# Reading a nanobody interface on a phage connector protein, one mutation at a time

The target is a gp6-like head-tail connector protein from an Enterobacterales phage, part of a family that helps join the viral head to its tail. The binder is a nanobody, a single antibody domain that grips mainly with three loops, CDR1 to CDR3. Every structure and every verdict here is computed; nobody has measured binding.

Target sequence: MTDFVTLKEVKDHLRRYIDEENDWLEDTISDASATVLDYVKGHRDEFIDEKGELIEGAALRRVRRGTLALIAVLDRIRAGEDKTAFPDGDLPFSVKAILRTLHVPTII

Starting nanobody sequence: QVQLVESGGGLVQAGGSLRLSCAASGRTFILLVVGWFRQAPGKERDIVAAISRSGRSTYYADSVKGRFTISRDNAKNTVYLQMNSLKPEDTAVYYCNAAVLDPETFELYLSWGQGTQVTVSS

The two are predicted to dock like this:
């Protein structure tokens, strides 16, 4: 399965460099990448080629940004940060906004 | 949207065990990361444990490591917290919290349960 971001990129994004978290972050990268791919699958050919390799470009940059944003949300749940930052029924608008242009509702 | 309902709380003697359950119900949804939190009277709500979607990775607060075990059954959409060697300081209301994906709308949101009381007597 294709991960859209590396462990190093995630640690840089979170500004946290704790080796004990590596297994958690790797699993979270896998979960987030699969979630984002499912959301943007109508545009898959813009950022994944026929061999399954990533295609550099604007679409992939958006996918990576969305993946990092989602990882940050999932990590805050694990860290037990202030629950008022995540009100019931609400995710940070930025996650949806980053990914919205790649979301394709049923077309055919 | 999804409802999370905690159960399994109660009164137990120090050194005893309880198993908490967090059952999710509702229309089509996927639970991503799920965490257990607790709030003692006069305290902030604190993380206790968390589990990844796959169940491969877990996190525990230092105060519960080695005594508590989080697990999940994705087929039942239920997450568990096995609490062993309970201490009076574990007394709190325990809440589950989940990141939830609606696969039909692709909406991502957080959901909290209403909590279950755990009381550990000395």

## The site

Residues are numbered sequentially along each chain, not by an antibody scheme. The target offers a mixed surface. Helical residues W24, L70, V73, L74 and I77 supply oily contacts, D23, D27 and D31 bring negative charge, and R78 and K83 bring positive charge. Loop residues such as G89 and L91 lie at the edge.

In the starting model, the binder's CDR1 residues L32 and V33 sit on the oily part. CDR2 faces the acidic residues, with R56 forming a salt bridge to D27. CDR3 reaches I77, F86 and Y39. This starting design is the first parent sequence; a mutant replaces it only when it is predicted to do better.

## Where CDR3 and CDR2 meet the target

Consider L110T, in CDR3. Relative to the parent sequence, predicted affinity is neither raised nor lowered. The binder's L110 packs against target residues I77 and F86. T110 keeps I77, loses F86 and gains a backbone-to-backbone hydrogen bond with G89. That new bond may offset the smaller oily contact. The parent stays as it is.

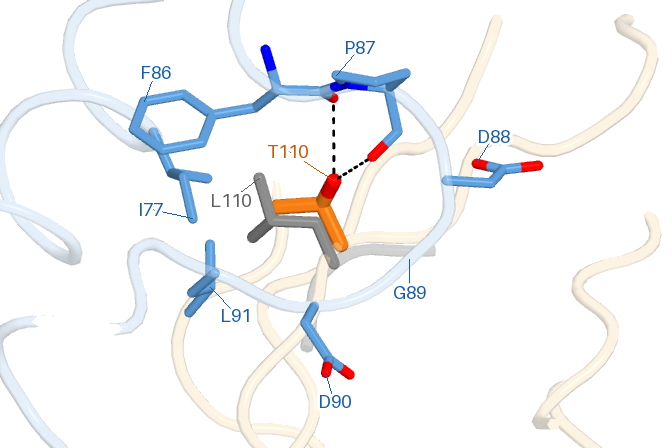
Close-up of L110T, with the old side chain in gray, the new one in orange and target residues including I77, F86 and G89 in blue. Each close-up shows one of several predicted models, with close polar atoms joined by dashes; only those that persist from model to model count as bonds in the text.

Next comes S57I, in CDR2. If I had to sum it up in a word, it'd be worse, as a prediction. The binder's S57 uses its side chain to hydrogen-bond the backbone of target D23, and it also touches W24 and D27. The model gives no reliable placement for I57, but isoleucine cannot make that side-chain hydrogen bond, a likely part of the cost. S57 is kept.

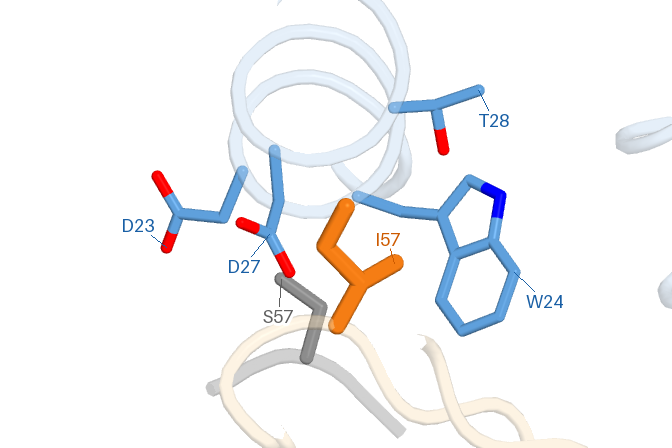
Close-up of S57I, laid onto the parent's pose, with target residues D23, W24, D27 and T28.

Back at position 110, the mutation is L110H. Assessed computationally, this binder underperforms the parent sequence. Leucine's contacts with I77 and F86 are oily, while histidine is more polar, so it probably suits those neighbors less well. Its new contacts can't be read with confidence. L110 remains.

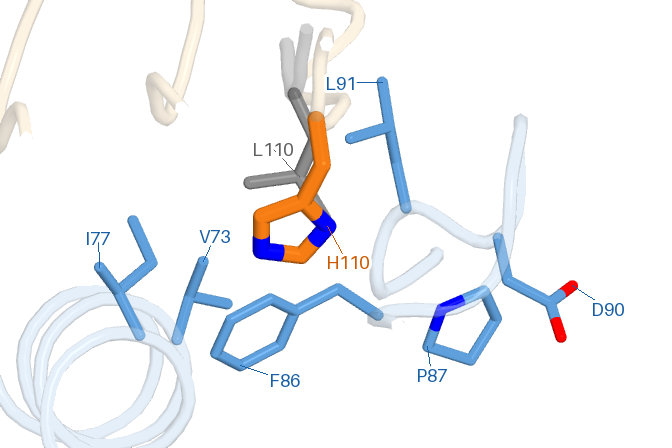
Close-up of L110H, with target residues V73, I77, F86, P87, D90 and L91.

## The oily center and its CDR2 border

Consider A99L, in CDR3. Relative to the parent sequence, the predicted affinity is lowered. The binder's A99 is small and only grazes target residues L74 and I77. Leucine is oily like those neighbors, so polarity is not an obvious problem, and with no trustworthy pose for L99 the contacts don't explain the loss. A99 stays.

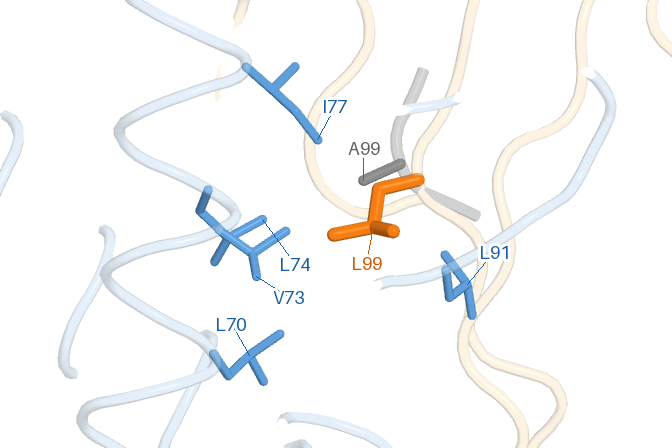
Close-up of A99L, with target residues L70, V73, L74, I77 and L91.

The next mutant pairs V33G in CDR1 with I51T in CDR2. In a word, the prediction is worse. The binder's V33 packs against W24, L74 and I77, whereas I51 has only a marginal contact with W24. Glycine has no side chain to fill V33's place, which may well hurt, but the two mutations were made together and their shares can't be separated. Neither new residue is placed reliably, and neither is carried forward.

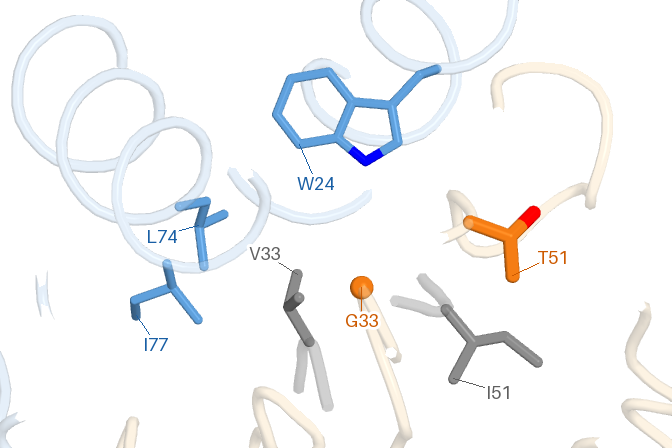
Close-up of V33G and I51T, with target residues W24, L74 and I77.

Another pair joins I51V and S57Y, both in CDR2. Assessed together, they give a binder predicted to underperform the parent sequence. I51V is a small trim at the edge of W24. S57Y puts a large aromatic ring where a small serine bonds to D23's backbone and touches W24 and D27. Size could be the trouble at 57, though the pair leaves this unproven and the new contacts are unclear. Both positions revert.

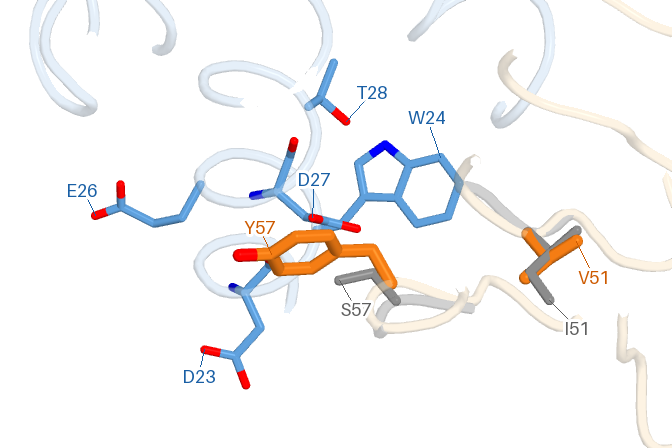
Close-up of I51V and S57Y, laid onto the parent's pose, with target residues D23, W24, E26, D27 and T28.

## CDR2 over D31 and R78

Consider R53N. Relative to the parent sequence, this binder's predicted affinity is lowered. R53 holds target residue D31 through a hydrogen bond from its own backbone, not from its charged side chain. Asparagine is shorter and uncharged, and its contacts are not confidently modeled. Less side chain beside D31 is one plausible reason for the drop. R53 stays in place.

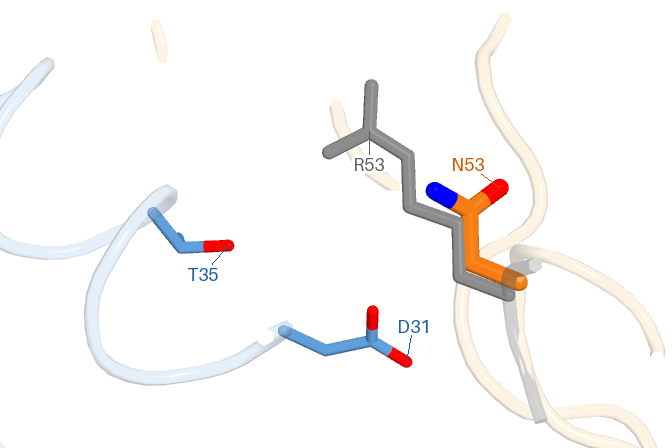
Close-up of R53N, laid onto the parent's pose, with target residues D31 and T35.

Y59K is next, also in CDR2. Summed up in a word, it is better, at least by prediction. The binder's Y59 packs on target residue R78. K59 instead puts one positive charge near another, which on its own should be unfavorable. Elsewhere, S54 gains a backbone hydrogen bond to D31 and L110 gains a contact with V73. Those gains may help, but the contacts don't fully explain the result. K59 enters the parent sequence.

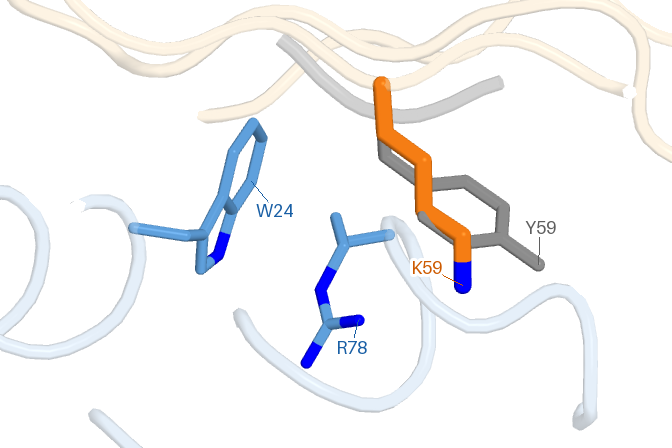
Close-up of Y59K, with target residues W24 and R78.

The following mutant combines R53M in CDR2 with A99I in CDR3. Assessed as a pair, it is predicted to outperform the parent sequence. M53 still packs against D31, although the backbone hydrogen bond there is absent from this model. I99 turns A99's faint touch into packing on V73, L74 and I77, an oily side chain among oily neighbors. L110 gains a backbone bond with G89 but loses V73 and I77, and A50 loses R78. The wider contact at 99 is an attractive explanation, yet nothing separates the two mutations. Both are carried forward.

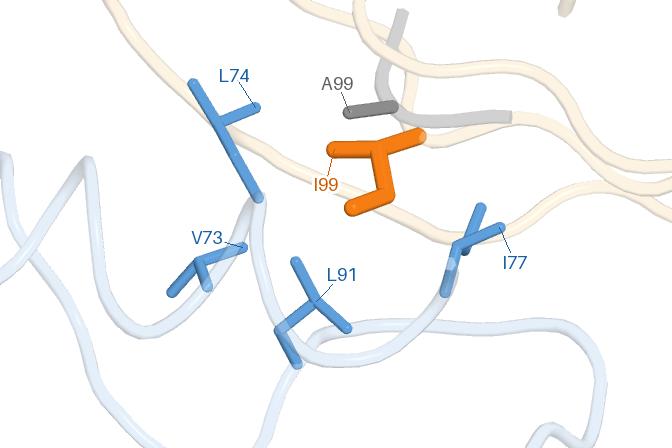
Close-up of A99I from the R53M and A99I mutant, with target residues V73, L74, I77 and L91.

Consider S52T, again in CDR2. Relative to the parent sequence, the predicted affinity is raised. The binder's S52 touches W24 and hydrogen-bonds D27. T52 packs on both but no longer shows that bond. Threonine's extra methyl group may improve the packing. Nearby, S57 regains its bond to D23's backbone and L108 reaches V73, while L110 loses its bond with G89. T52 joins the parent.

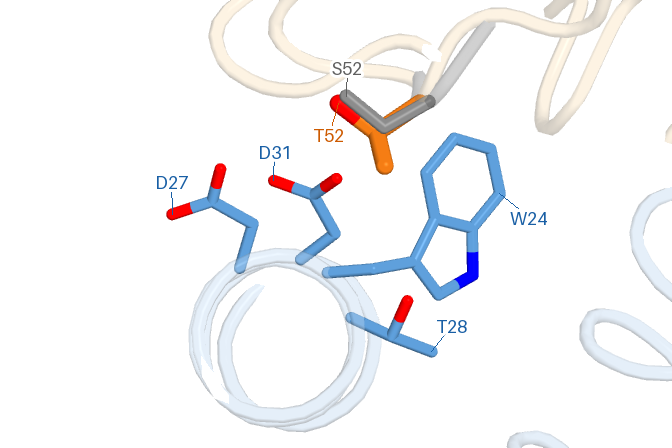
Close-up of S52T, with target residues W24, D27, T28 and D31.

## From Y39 to W24

F106M changes the CDR3 residue that covers Y39. In a word, it is worse, according to the prediction. In the current parent, the binder's F106 packs against T35, V36, Y39, V95 and L99. M106 keeps only Y39 and adds H103. Methionine is oily but lacks the aromatic ring, and the narrower contact fits the predicted loss. V33 and K59 also lose W24, and F37 loses F86. F106 is retained.

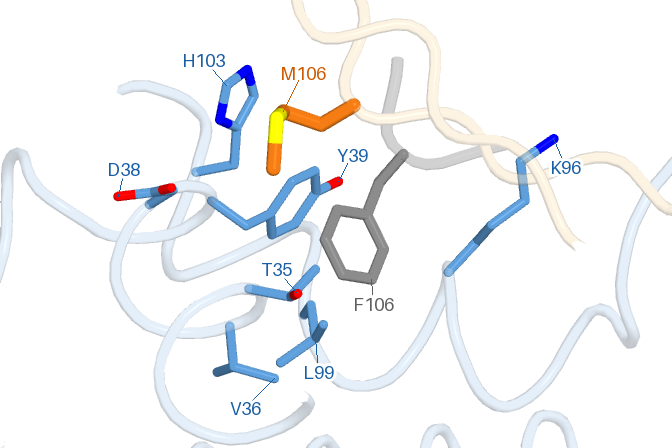
Close-up of F106M, with target residues T35, V36, D38, Y39, K96, L99 and H103.

Position 52 returns with T52M. Assessed in the same way, the binder is predicted to underperform the parent sequence by a wide margin. T52 packs snugly on W24 and D27. Methionine is longer and has no hydroxyl group, so it may be too large for this spot, although its pose is too uncertain to show how. T52 stays.

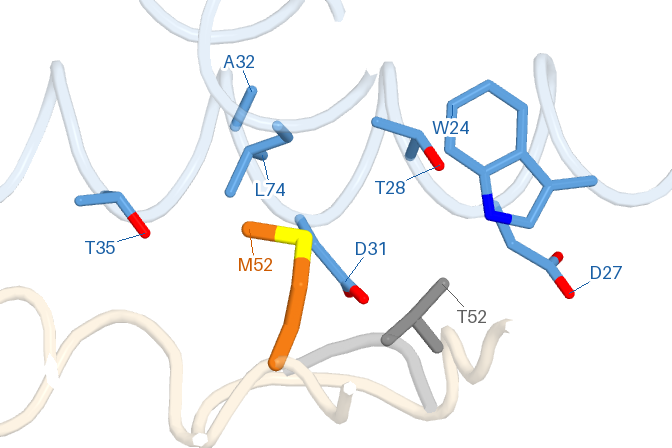
Close-up of T52M, with target residues W24, D27, T28, D31, A32, T35 and L74.

Consider M53D in CDR2 together with Y109L in CDR3. Relative to the parent sequence, predicted affinity is far lower. The binder's M53 packs on D31 and hydrogen-bonds it through its backbone, while Y109 only brushes L91. An aspartate at 53 would face the negative charge of D31, so repulsion is a reasonable suspicion. Y109L may contribute too, and neither new contact is resolved. Both mutations are dropped.

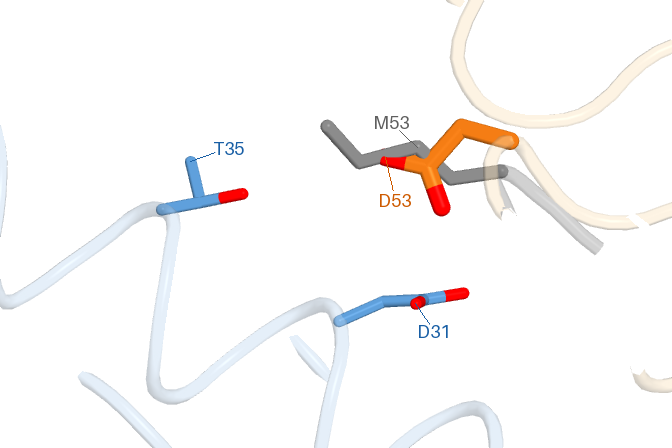
Close-up of M53D from the M53D and Y109L mutant, laid onto the parent's pose, with target residues D31 and T35.

At T58I, the change is at the end of CDR2. The word here is worse, and the predicted drop is large. Yet the binder's T58 makes only a slight contact with W24. Isoleucine is similar in size but has no hydroxyl group. With no dependable pose for I58, the contacts can't account for so big a fall. T58 is kept.

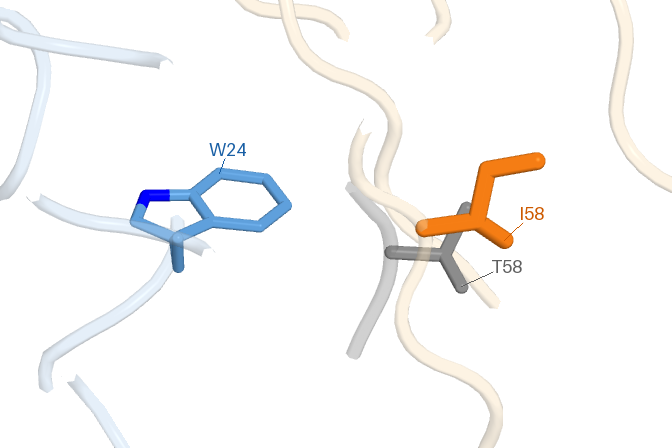
Close-up of T58I, with target residue W24.

## CDR3 against L70, V73 and L91

L108W tests a bulky aromatic in CDR3. Assessed against the parent sequence, the binder is predicted to underperform badly. L108 packs on L70, V73, L91 and V95. W108 keeps all but L91, which it exchanges for P92. Around it, L110 moves from L91 to I77, F37 trades F86 for G80, and W112 gains K83. The larger side chain may disturb its neighbors, but the contacts alone don't explain the size of the loss. L108 remains.

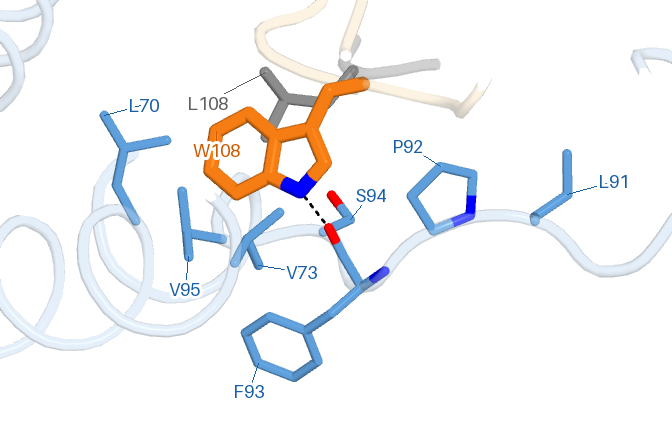
Close-up of L108W, with target residues L70, V73, L91, P92, F93, S94 and V95.

Consider V33Q in CDR1 with L108V in CDR3. Relative to the parent sequence, predicted affinity is neither raised nor lowered. The binder's Q33 keeps W24, gives up L74 and I77, and hydrogen-bonds T28. V108 is smaller and only lightly meets L70, V73 and L91. R56 gains a bond to S30, while I47, K59 and I99 each lose a contact. The polar gains may balance the lost oily packing, but the pair can't show whether each change is harmless alone. The parent is unchanged.

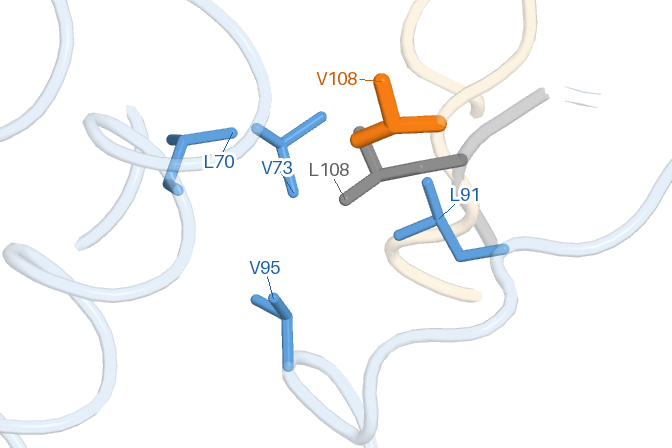
Close-up of L108V from the V33Q and L108V mutant, with target residues L70, V73, L91 and V95.

S57D brings a negative charge to CDR2. One word for it: worse, and by a large predicted margin. In the parent, the binder's S57 bonds to D23's backbone and also hydrogen-bonds and packs against D27. Aspartate would sit close to two target residues that are themselves negative, so charge repulsion is the likely problem, even though D57's pose is unclear. S57 stays.

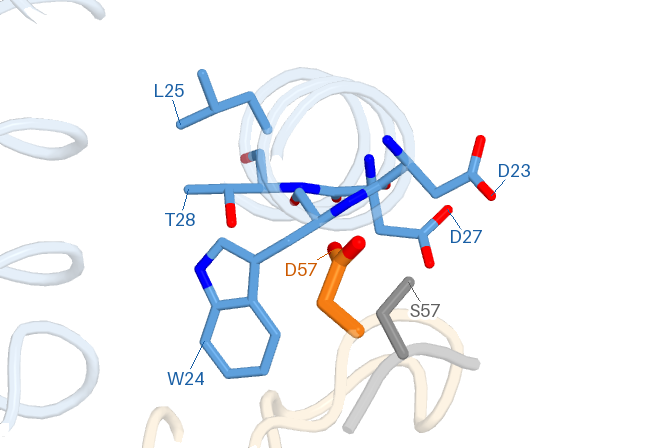
Close-up of S57D, laid onto the parent's pose, with target residues D23, W24, L25, D27 and T28.

I99L and L108S both fall in CDR3. Assessed together, they yield a binder predicted to underperform the parent sequence by far. I99 packs on V73, L74 and I77, and L108 covers L70, V73, L91 and V95. Serine is small and polar, a poor match for that oily group, so L108S may carry much of the cost. The pairing leaves that open, and neither new residue has a clear pose. Neither is adopted.

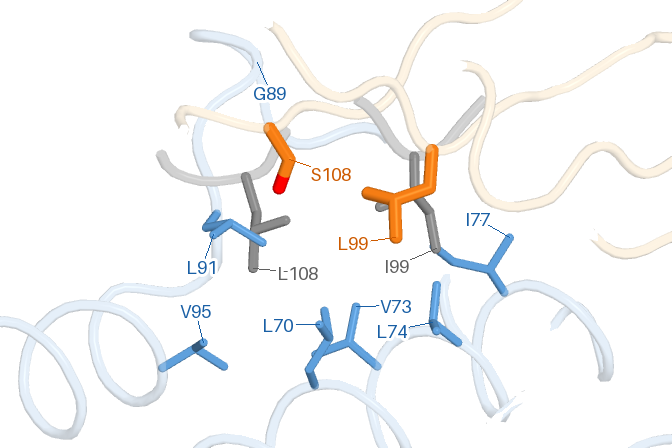
Close-up of I99L and L108S, with target residues L70, V73, L74, I77, G89, L91 and V95.

## What this target wants from a binder

The best design carries S52T, R53M, Y59K and A99I. It is predicted to be far better than the start, though its modeled interface earns only moderate confidence.

Final nanobody sequence: QVQLVESGGGLVQAGGSLRLSCAASGRTFILLVVGWFRQAPGKERDIVAAITMSGRSTKYADSVKGRFTISRDNAKNTVYLQMNSLKPEDTAVYYCNAIVLDPETFELYLSWGQGTQVTVSS

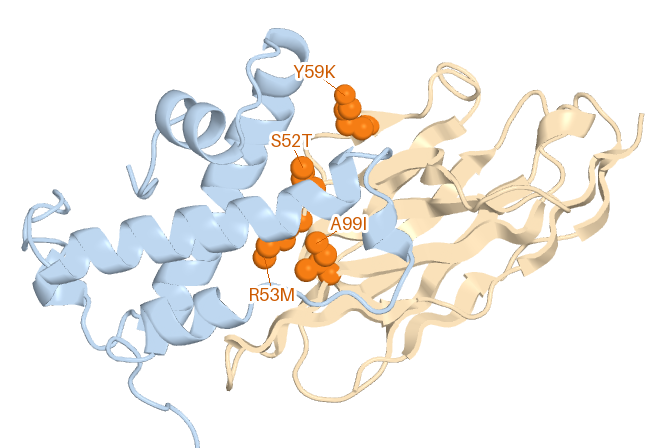
The whole final complex, with the target in pale blue, the binder in pale orange and the side chains that differ from the start as orange spheres.

The predictions favor an oily CDR3 surface over the target's V73, L74, I77 and L91. Leucine at 108 looks best supported: tryptophan fares far worse, serine does too in a pair, and valine is neutral only alongside V33Q. At 99, isoleucine appears in a winning pair, while leucine loses alone and in a pair, so shape seems to matter as well as oiliness. Phenylalanine at 106 is favored over methionine. Position 110 tolerates threonine but not histidine.

CDR2 needs more restraint. Serine at 57 is favored over isoleucine, aspartate and, in a pair, tyrosine: small, uncharged and able to hydrogen-bond. Threonine at 52 beats serine, while methionine falls far behind. At 53, methionine is present in a winning pair, asparagine loses, and aspartate belongs to a pair that loses heavily. Lysine at 59 is favored over tyrosine despite R78 nearby, and threonine at 58 is best left alone, both for reasons the contacts don't make clear.

Above all, the predictions advise against adding negative charge near D23, D27 and D31, and against assuming that a bigger side chain will grip better.